# Minibinder variants against a bacterial pentapeptide repeat-containing protein

The target is a pentapeptide repeat-containing protein from bacteria.

Target sequence: MAHRELSQDPMYQLLKHGQIEEFNERRAAGEECSLESADLRGVDLRTLDARGLNMADAYLRHADLRGVDLRQTILEGASINSAKISGTYFPASISAAEITLSLVHGTRIRVRG

Starting binder sequence: EKIFDNIKNPKTKRALMAIYQRILEEGERPTRRDVSRFFGDDYEEELGLDKKEVAAFLDELEKRENQ

Modelled complex:
């Protein structure tokens, strides 16, 4: 599935421009954002508050996810090829083997049951 | 395993071998559907995989499903 550009979404643009704290504040204030199929390749996402965030089918190749808590994030179909994941927390529904496969080969993450 | 013998692109071969092995470790028989679910439509550009070799591999899996 080709990802769609979210170029008109101000919340997505905050992430693309490294304004993570502003993104977090606006989400906490109730502004809705879906990152389904989002192009986040190479984006520095450190300090992202990812609770409840929909990142299904997102492209995270080379993204910086170090220290990010993704345990309450929707990641079905996301791809993390060569992402930085030191200290990243993944949902228990995603096995370490699945994460490694996506990290090394860019496969789309499958969430198990 | 001989199903990988015709894959010349090393990146494609490694990815398909890893996926194939992962499915076997889950206790399942690799099928076209199971393997193809690991890829998006843009995998050639995104992951550098050889589209013709992936397609041929998937076709071979389907043939084996019918035996």

None of these binders has been made or assayed; all structures and binding effects are predictions.

## Serine in place of Asp42

With serine in place of the binder's Asp42, the modelled interaction gets much weaker. This loop aspartate only grazes the target's Met1 and Tyr59, yet the variant cannot be placed reliably on the target. Such light contacts do not explain the loss. The starting design remains the current lead.

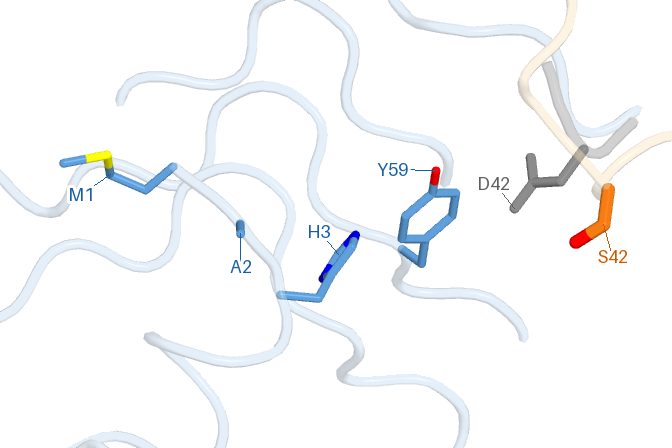
Serine in place of Asp42, with the old side chain gray, the new one orange, and target residues, including Met1 and Tyr59, blue. These views use one predicted model apiece and draw its polar contacts as dashes; some don't hold up in repeat predictions, and the text doesn't count them.

## Phenylalanine in place of Glu26, alanine in place of Asp41

Phenylalanine in place of Glu26, with alanine in place of Asp41, scores far below the current lead. Glu26, in binder helix 1, forms salt bridges with target Arg110 and Arg112, while the loop residue Asp41 rests against target Met1. The variant has no dependable pose. Losing the salt bridges may contribute, but the edits are not tested separately, and neither is kept.

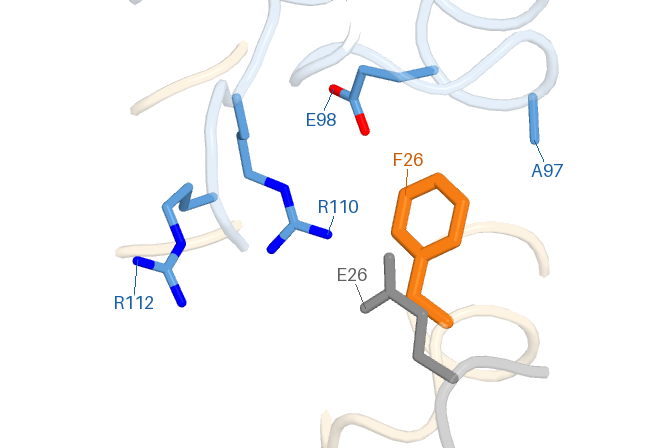
Phenylalanine in place of Glu26, near target Glu98, Arg110 and Arg112.

## Valine in place of Arg22, serine in place of Phe38

Valine in place of Arg22, together with serine in place of Phe38, is computed to be favorable. In helix 1, Val22 gives up the arginine's hydrogen bond to target Ser95 but still meets target Ala97 and Leu101, and it no longer holds a positive charge near target Arg110. In helix 2, Ser38 loses the ring's contacts with target Leu101 and Arg110, retaining contact with Thr107 and a backbone-to-backbone hydrogen bond with Arg108.

Less repulsion or less crowding could account for the gain, so neither edit takes sole credit. Both enter the current lead.

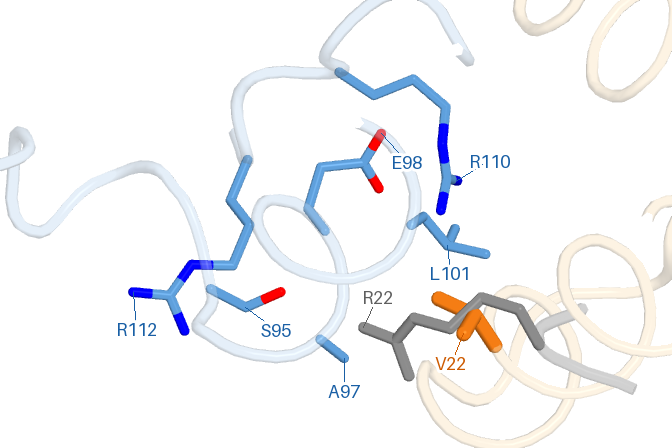
Valine in place of Arg22, near target Ser95, Ala97, Leu101 and Arg110.

## Lysine in place of Glu46

Lysine in place of Glu46 is predicted to be severely damaging. From helix 3, the glutamate forms salt bridges with target Arg41 and Arg61, plus a backbone hydrogen bond to Arg61. The lysine variant finds no convincing position, probably because it brings a positive charge to two arginines. Glu46 stays.

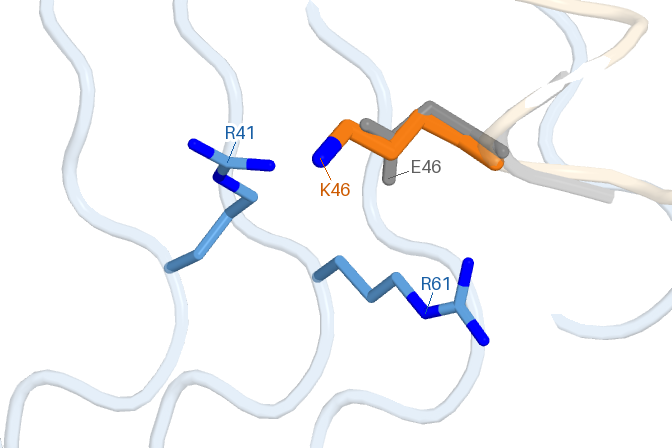
Lysine in place of Glu46, beside target Arg41 and Arg61.

## Tyrosine in place of Arg37, isoleucine in place of Ser38

The modelled interaction gets weaker with tyrosine in place of Arg37 and isoleucine in place of Ser38, both in helix 2. Tyr37 replaces a salt bridge to target Glu76 with a hydrogen bond, lies against target Arg108 and Arg110, and makes a backbone hydrogen bond to Arg108. Ile38 keeps the serine's contacts and also reaches target Arg110. The added packing may not repay the lost charge pair, though either edit could be responsible. Both are dropped.

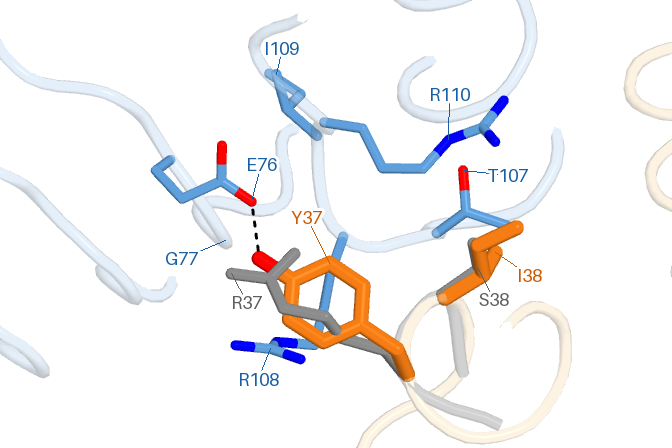
Tyrosine in place of Arg37 and isoleucine in place of Ser38, with target Glu76, Thr107, Arg108 and Arg110.

## Serine in place of Ala15 and of Glu46

A variant with serine in place of both Ala15 and Glu46 scores far below the current lead. Ala15, in helix 1, sits against target His105, and Glu46 pairs with target Arg41 and Arg61. No reliable complex emerges with the serines. Making a nonpolar contact polar and removing a charge could each be costly, and the current lead is unchanged.

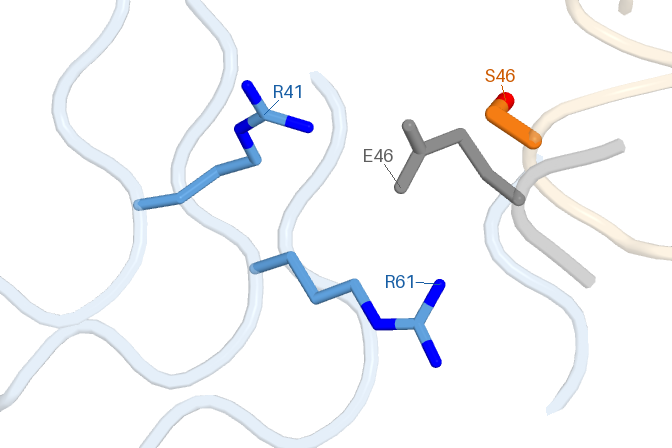
Serine in place of Glu46, with target Arg41 and Arg61.

## Glutamine in place of Glu46

Glutamine in place of Glu46 is computed to be unfavorable. Gln46 hydrogen-bonds to target Arg41, touches Tyr59 and keeps the backbone hydrogen bond to Arg61, but the salt bridges are gone. The binder's Asp42 also loses its hold on target Tyr59. Because glutamine is nearly the same size as glutamate, charge appears to be what matters, and the glutamate is retained.

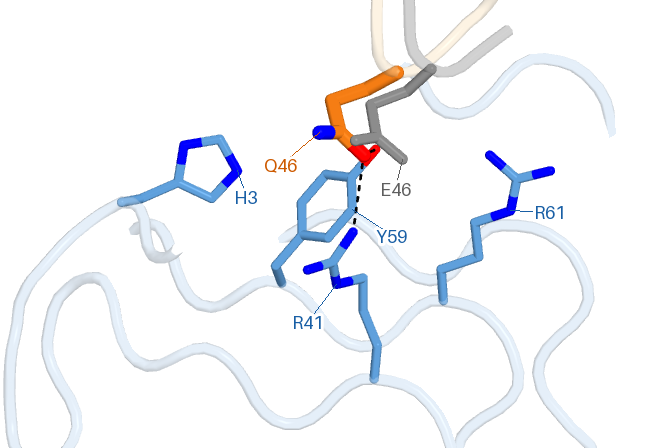
Glutamine in place of Glu46, among target Arg41, Tyr59 and Arg61.

## Arginine in place of Asp42

Arginine in place of Asp42 weakens the modelled interaction. In the current lead, the aspartate lies against target Tyr59 and hydrogen-bonds to it, whereas the arginine makes no lasting target contact. Taken with the serine variant, this suggests that the loop favors a short acidic side chain, well suited to accepting a hydrogen bond from tyrosine. Asp42 remains.

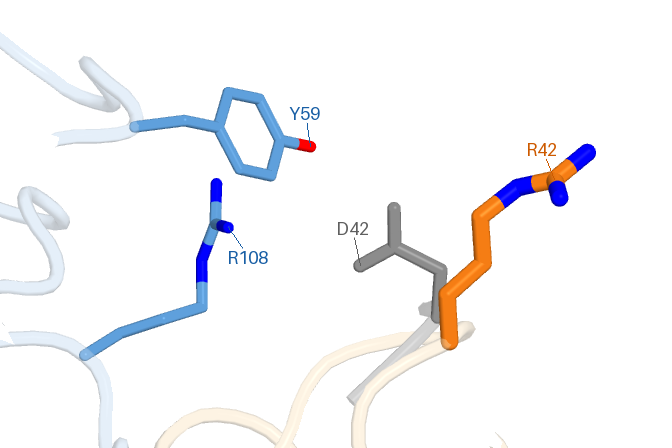
Arginine in place of Asp42, near target Tyr59 and Arg108.

## Glutamate in place of Asp41, leucine in place of Glu46

Combining glutamate in place of Asp41 with leucine in place of Glu46 is predicted to be damaging. Neither acid at binder position 41 engages the target consistently. Leu46 gives up the glutamate's bonds to target Arg41 and Arg61 and finds no stable partner. That loss is a plausible cause, although this variant does not isolate it. Neither edit is carried forward.

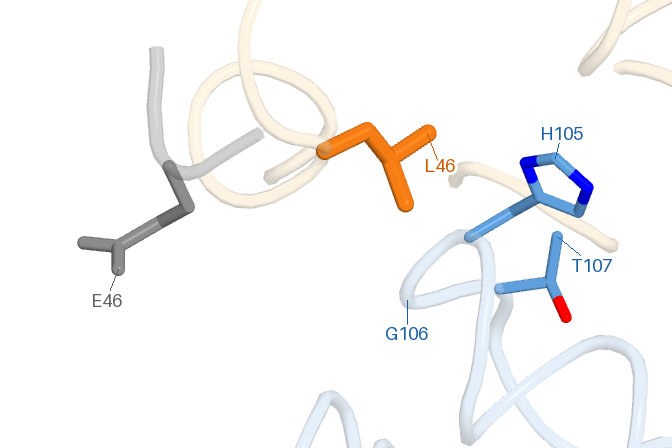
Leucine in place of Glu46, with the old binder laid onto the new pose and target His105, Gly106 and Thr107 drawn.

## Methionine in place of Ala18

With methionine in place of Ala18, the design scores far below the current lead. The helix 1 alanine fits against target His105, and the methionine variant cannot be positioned with confidence. There is probably too little room for a long side chain, so alanine stays.

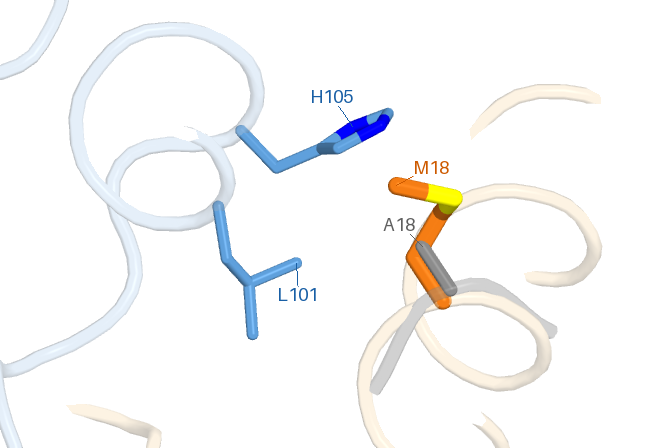
Methionine in place of Ala18, beside target Leu101 and His105.

## Glutamine in place of Ser38, aspartate in place of Glu46

Glutamine in place of Ser38 and aspartate in place of Glu46 are together computed to be unfavorable. Gln38 adds contact with target Arg110 to those the serine makes. Asp46 preserves the bonds to target Arg41 and Arg61 and also presses against Arg61, but the binder's Asp42 separates from target Tyr59. Either change in side-chain length might shift the loop between the two positions. Both edits are set aside.

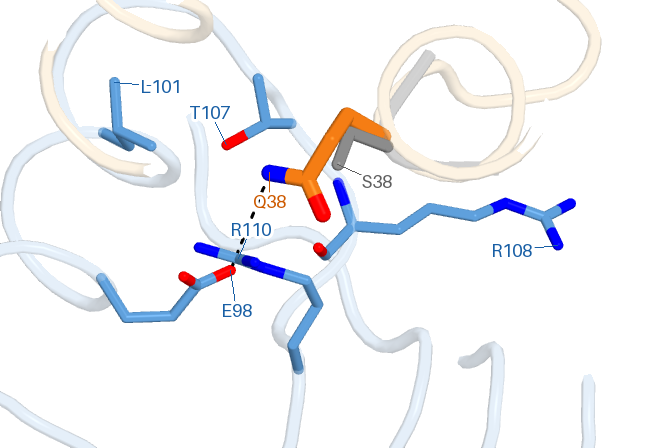
Glutamine in place of Ser38, near target Thr107, Arg108 and Arg110.

## Tyrosine in place of Ala18, proline in place of Gly40

The modelled interaction gets much weaker with tyrosine in place of Ala18 and proline in place of Gly40. Ala18 meets target His105, while Gly40, in the loop, only brushes target Arg108. The variant has no trustworthy pose and is not kept. Crowding at position 18 would agree with the methionine result, but proline could also distort the loop.

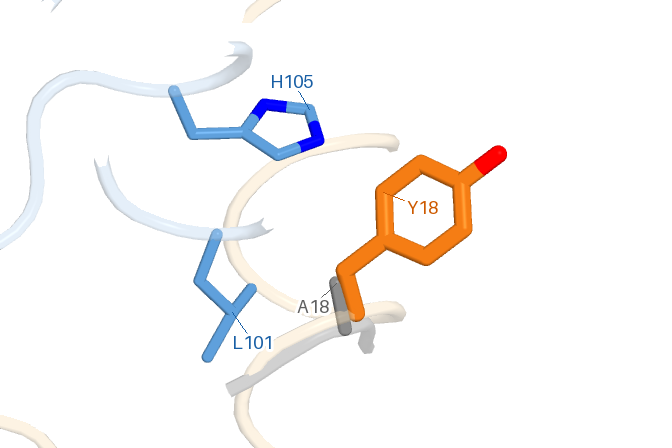
Tyrosine in place of Ala18, beside target Leu101 and His105.

## Glutamate in place of Asp34

Glutamate in place of Asp34 is predicted to be highly advantageous. The helix 2 aspartate has no persistent target contact, whereas Glu34 forms salt bridges with target Arg110 and Arg112. One extra methylene group apparently brings the same charge within reach. The binder's Ile19 and Ile23 also gain contact with target Arg110, although its Arg37 now lies near that like charge. This variant becomes the current lead.

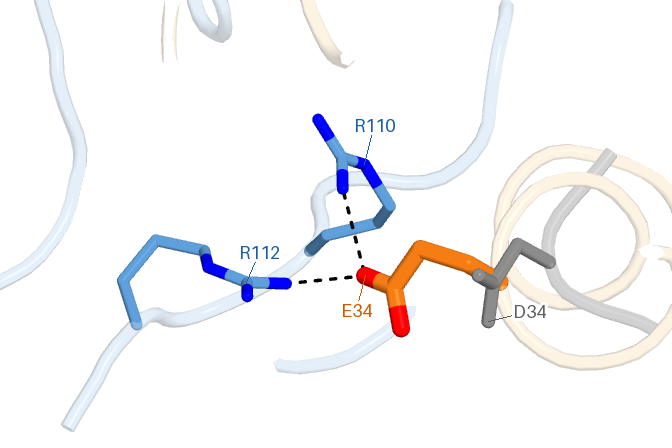
Glutamate in place of Asp34, with target Arg110 and Arg112.

## Glutamate in place of Ile19

Glutamate in place of Ile19 is computed to be strongly unfavorable. The helix 1 isoleucine nestles against target Leu101 and Arg110, and without it no credible complex is predicted. Even with an arginine nearby, burying a charge beside leucine probably costs too much. Ile19 is retained.

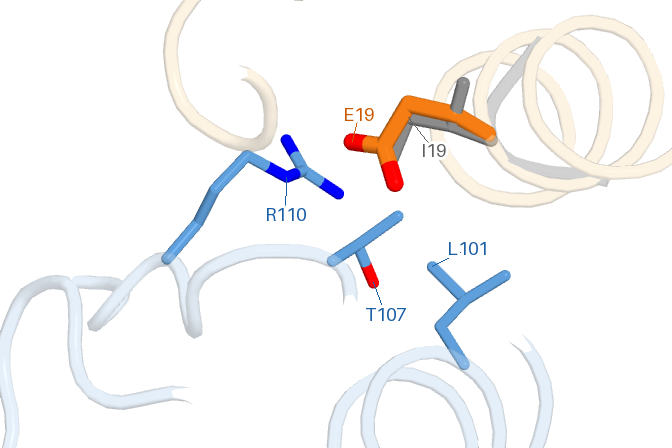
Glutamate in place of Ile19, with the variant laid onto the earlier design's pose near target Leu101, Thr107 and Arg110.

## Valine in place of Ala15

With valine in place of Ala15, the modelled interaction gets stronger. Both side chains touch target His105, and valine may offer its ring more nonpolar surface. Elsewhere, the binder's Ile19 and Leu47 gain contact with target Thr107, and its Glu26 gains a hydrogen bond to target Ser95. Ile19 leaves target Arg110, Glu34 loses its salt bridge to target Arg112, and the binder's Arg37 is no longer near that arginine. The benefit may therefore come partly from the binder settling differently. Val15 joins the current lead.

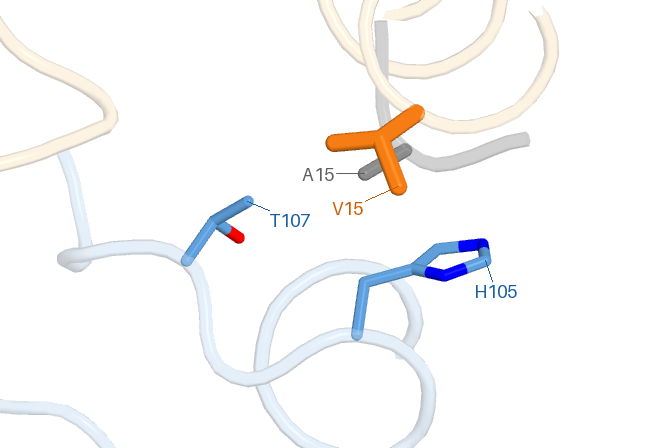
Valine in place of Ala15, with target His105 and Thr107.

## Glutamine in place of Ser38

On its own, glutamine in place of Ser38 scores far below the current lead. Both residues make the backbone hydrogen bond with target Arg108. Gln38 adds a hydrogen bond to target Glu98 and contacts with Thr107 and Arg110, while the binder's Ile23 loses contact with target Arg110. The contacts do not readily explain so large a drop. Bulk here may disturb neighboring packing, which would fit the phenylalanine, isoleucine and earlier glutamine designs. Serine stays.

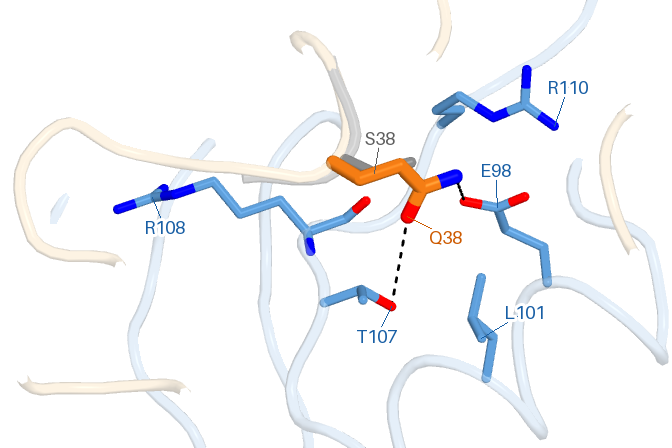
Glutamine in place of Ser38, among target Glu98, Thr107, Arg108 and Arg110.

## Glutamine in place of Glu26, threonine in place of Leu47

Glutamine in place of Glu26, paired with threonine in place of Leu47, is predicted to be damaging. Gln26 escapes the like charge of target Glu98, but trades a salt bridge to Arg110 and a hydrogen bond to Ser95 for contact with Arg112. In helix 3, Thr47 keeps the leucine's contacts with target Gly106 and Thr107 and adds His105.

The binder's Ala18 now touches target Leu101, and its Glu34 and Ser38 gain hydrogen bonds to target Arg110. However, Ile19 comes away from target Leu101 and Thr107, and Asp42 loses its hydrogen bond to target Tyr59. The losses seem to outweigh the gains, with neither edit isolated as the cause. Both are dropped.

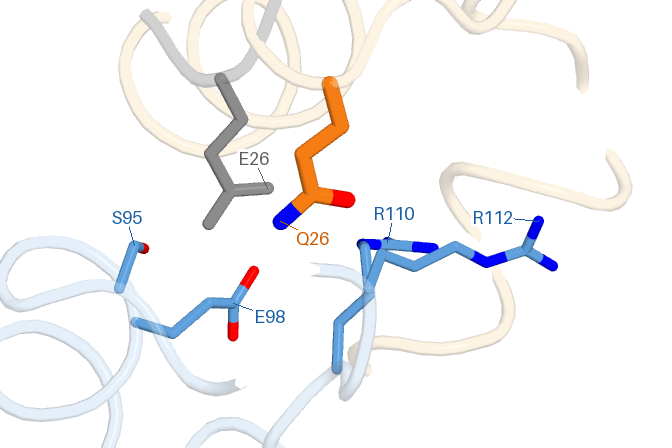
Glutamine in place of Glu26, near target Ser95, Glu98, Arg110 and Arg112.

## The final design and what the predictions favor

The best design of the series carries valine in place of Ala15 and of Arg22, glutamate in place of Asp34, and serine in place of Phe38. It scores far above the start, and its interface is predicted with confidence.

Final binder sequence: EKIFDNIKNPKTKRVLMAIYQVILEEGERPTRREVSRSFGDDYEEELGLDKKEVAAFLDELEKRENQ

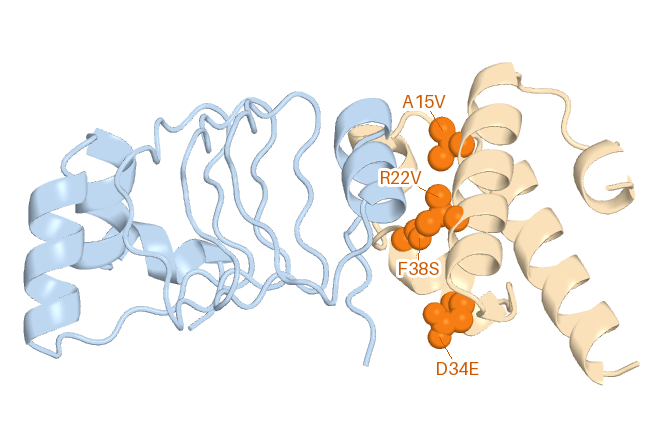
The whole final complex, with the target pale blue, the binder pale orange and side chains that differ from the start as orange spheres.

Along helix 1, the predictions favor nonpolar side chains of modest size: Val15 against target His105, Ile19 against target Leu101 and Thr107, and Val22 against target Ala97 and Leu101. Ile23 extends this surface to target Arg110, and Leu47 of helix 3 covers target Gly106 and Thr107. Small residues fare best at binder positions 18 and 38, the latter bonding to target Arg108 through its backbone.

They also favor acids that can reach the target's arginines. Glu26 and Glu34 pair with target Arg110, and at position 34 glutamate does far better than aspartate. Asp42 pairs with target Arg108 and hydrogen-bonds to Tyr59. Glutamate is preferred at binder position 46, where it bridges target Arg41 and Arg61 in earlier leads, although in the final model it only rests on target Tyr59. The binder's Arg37 supplies the opposite charge for target Glu76.

The predictions argue against bulk at binder positions 18 and 38, an acid at 19, and removing or reversing the negative charge at 42 or 46. Added contacts alone are a poor guide, since several variants gain them locally while losing others and score lower overall.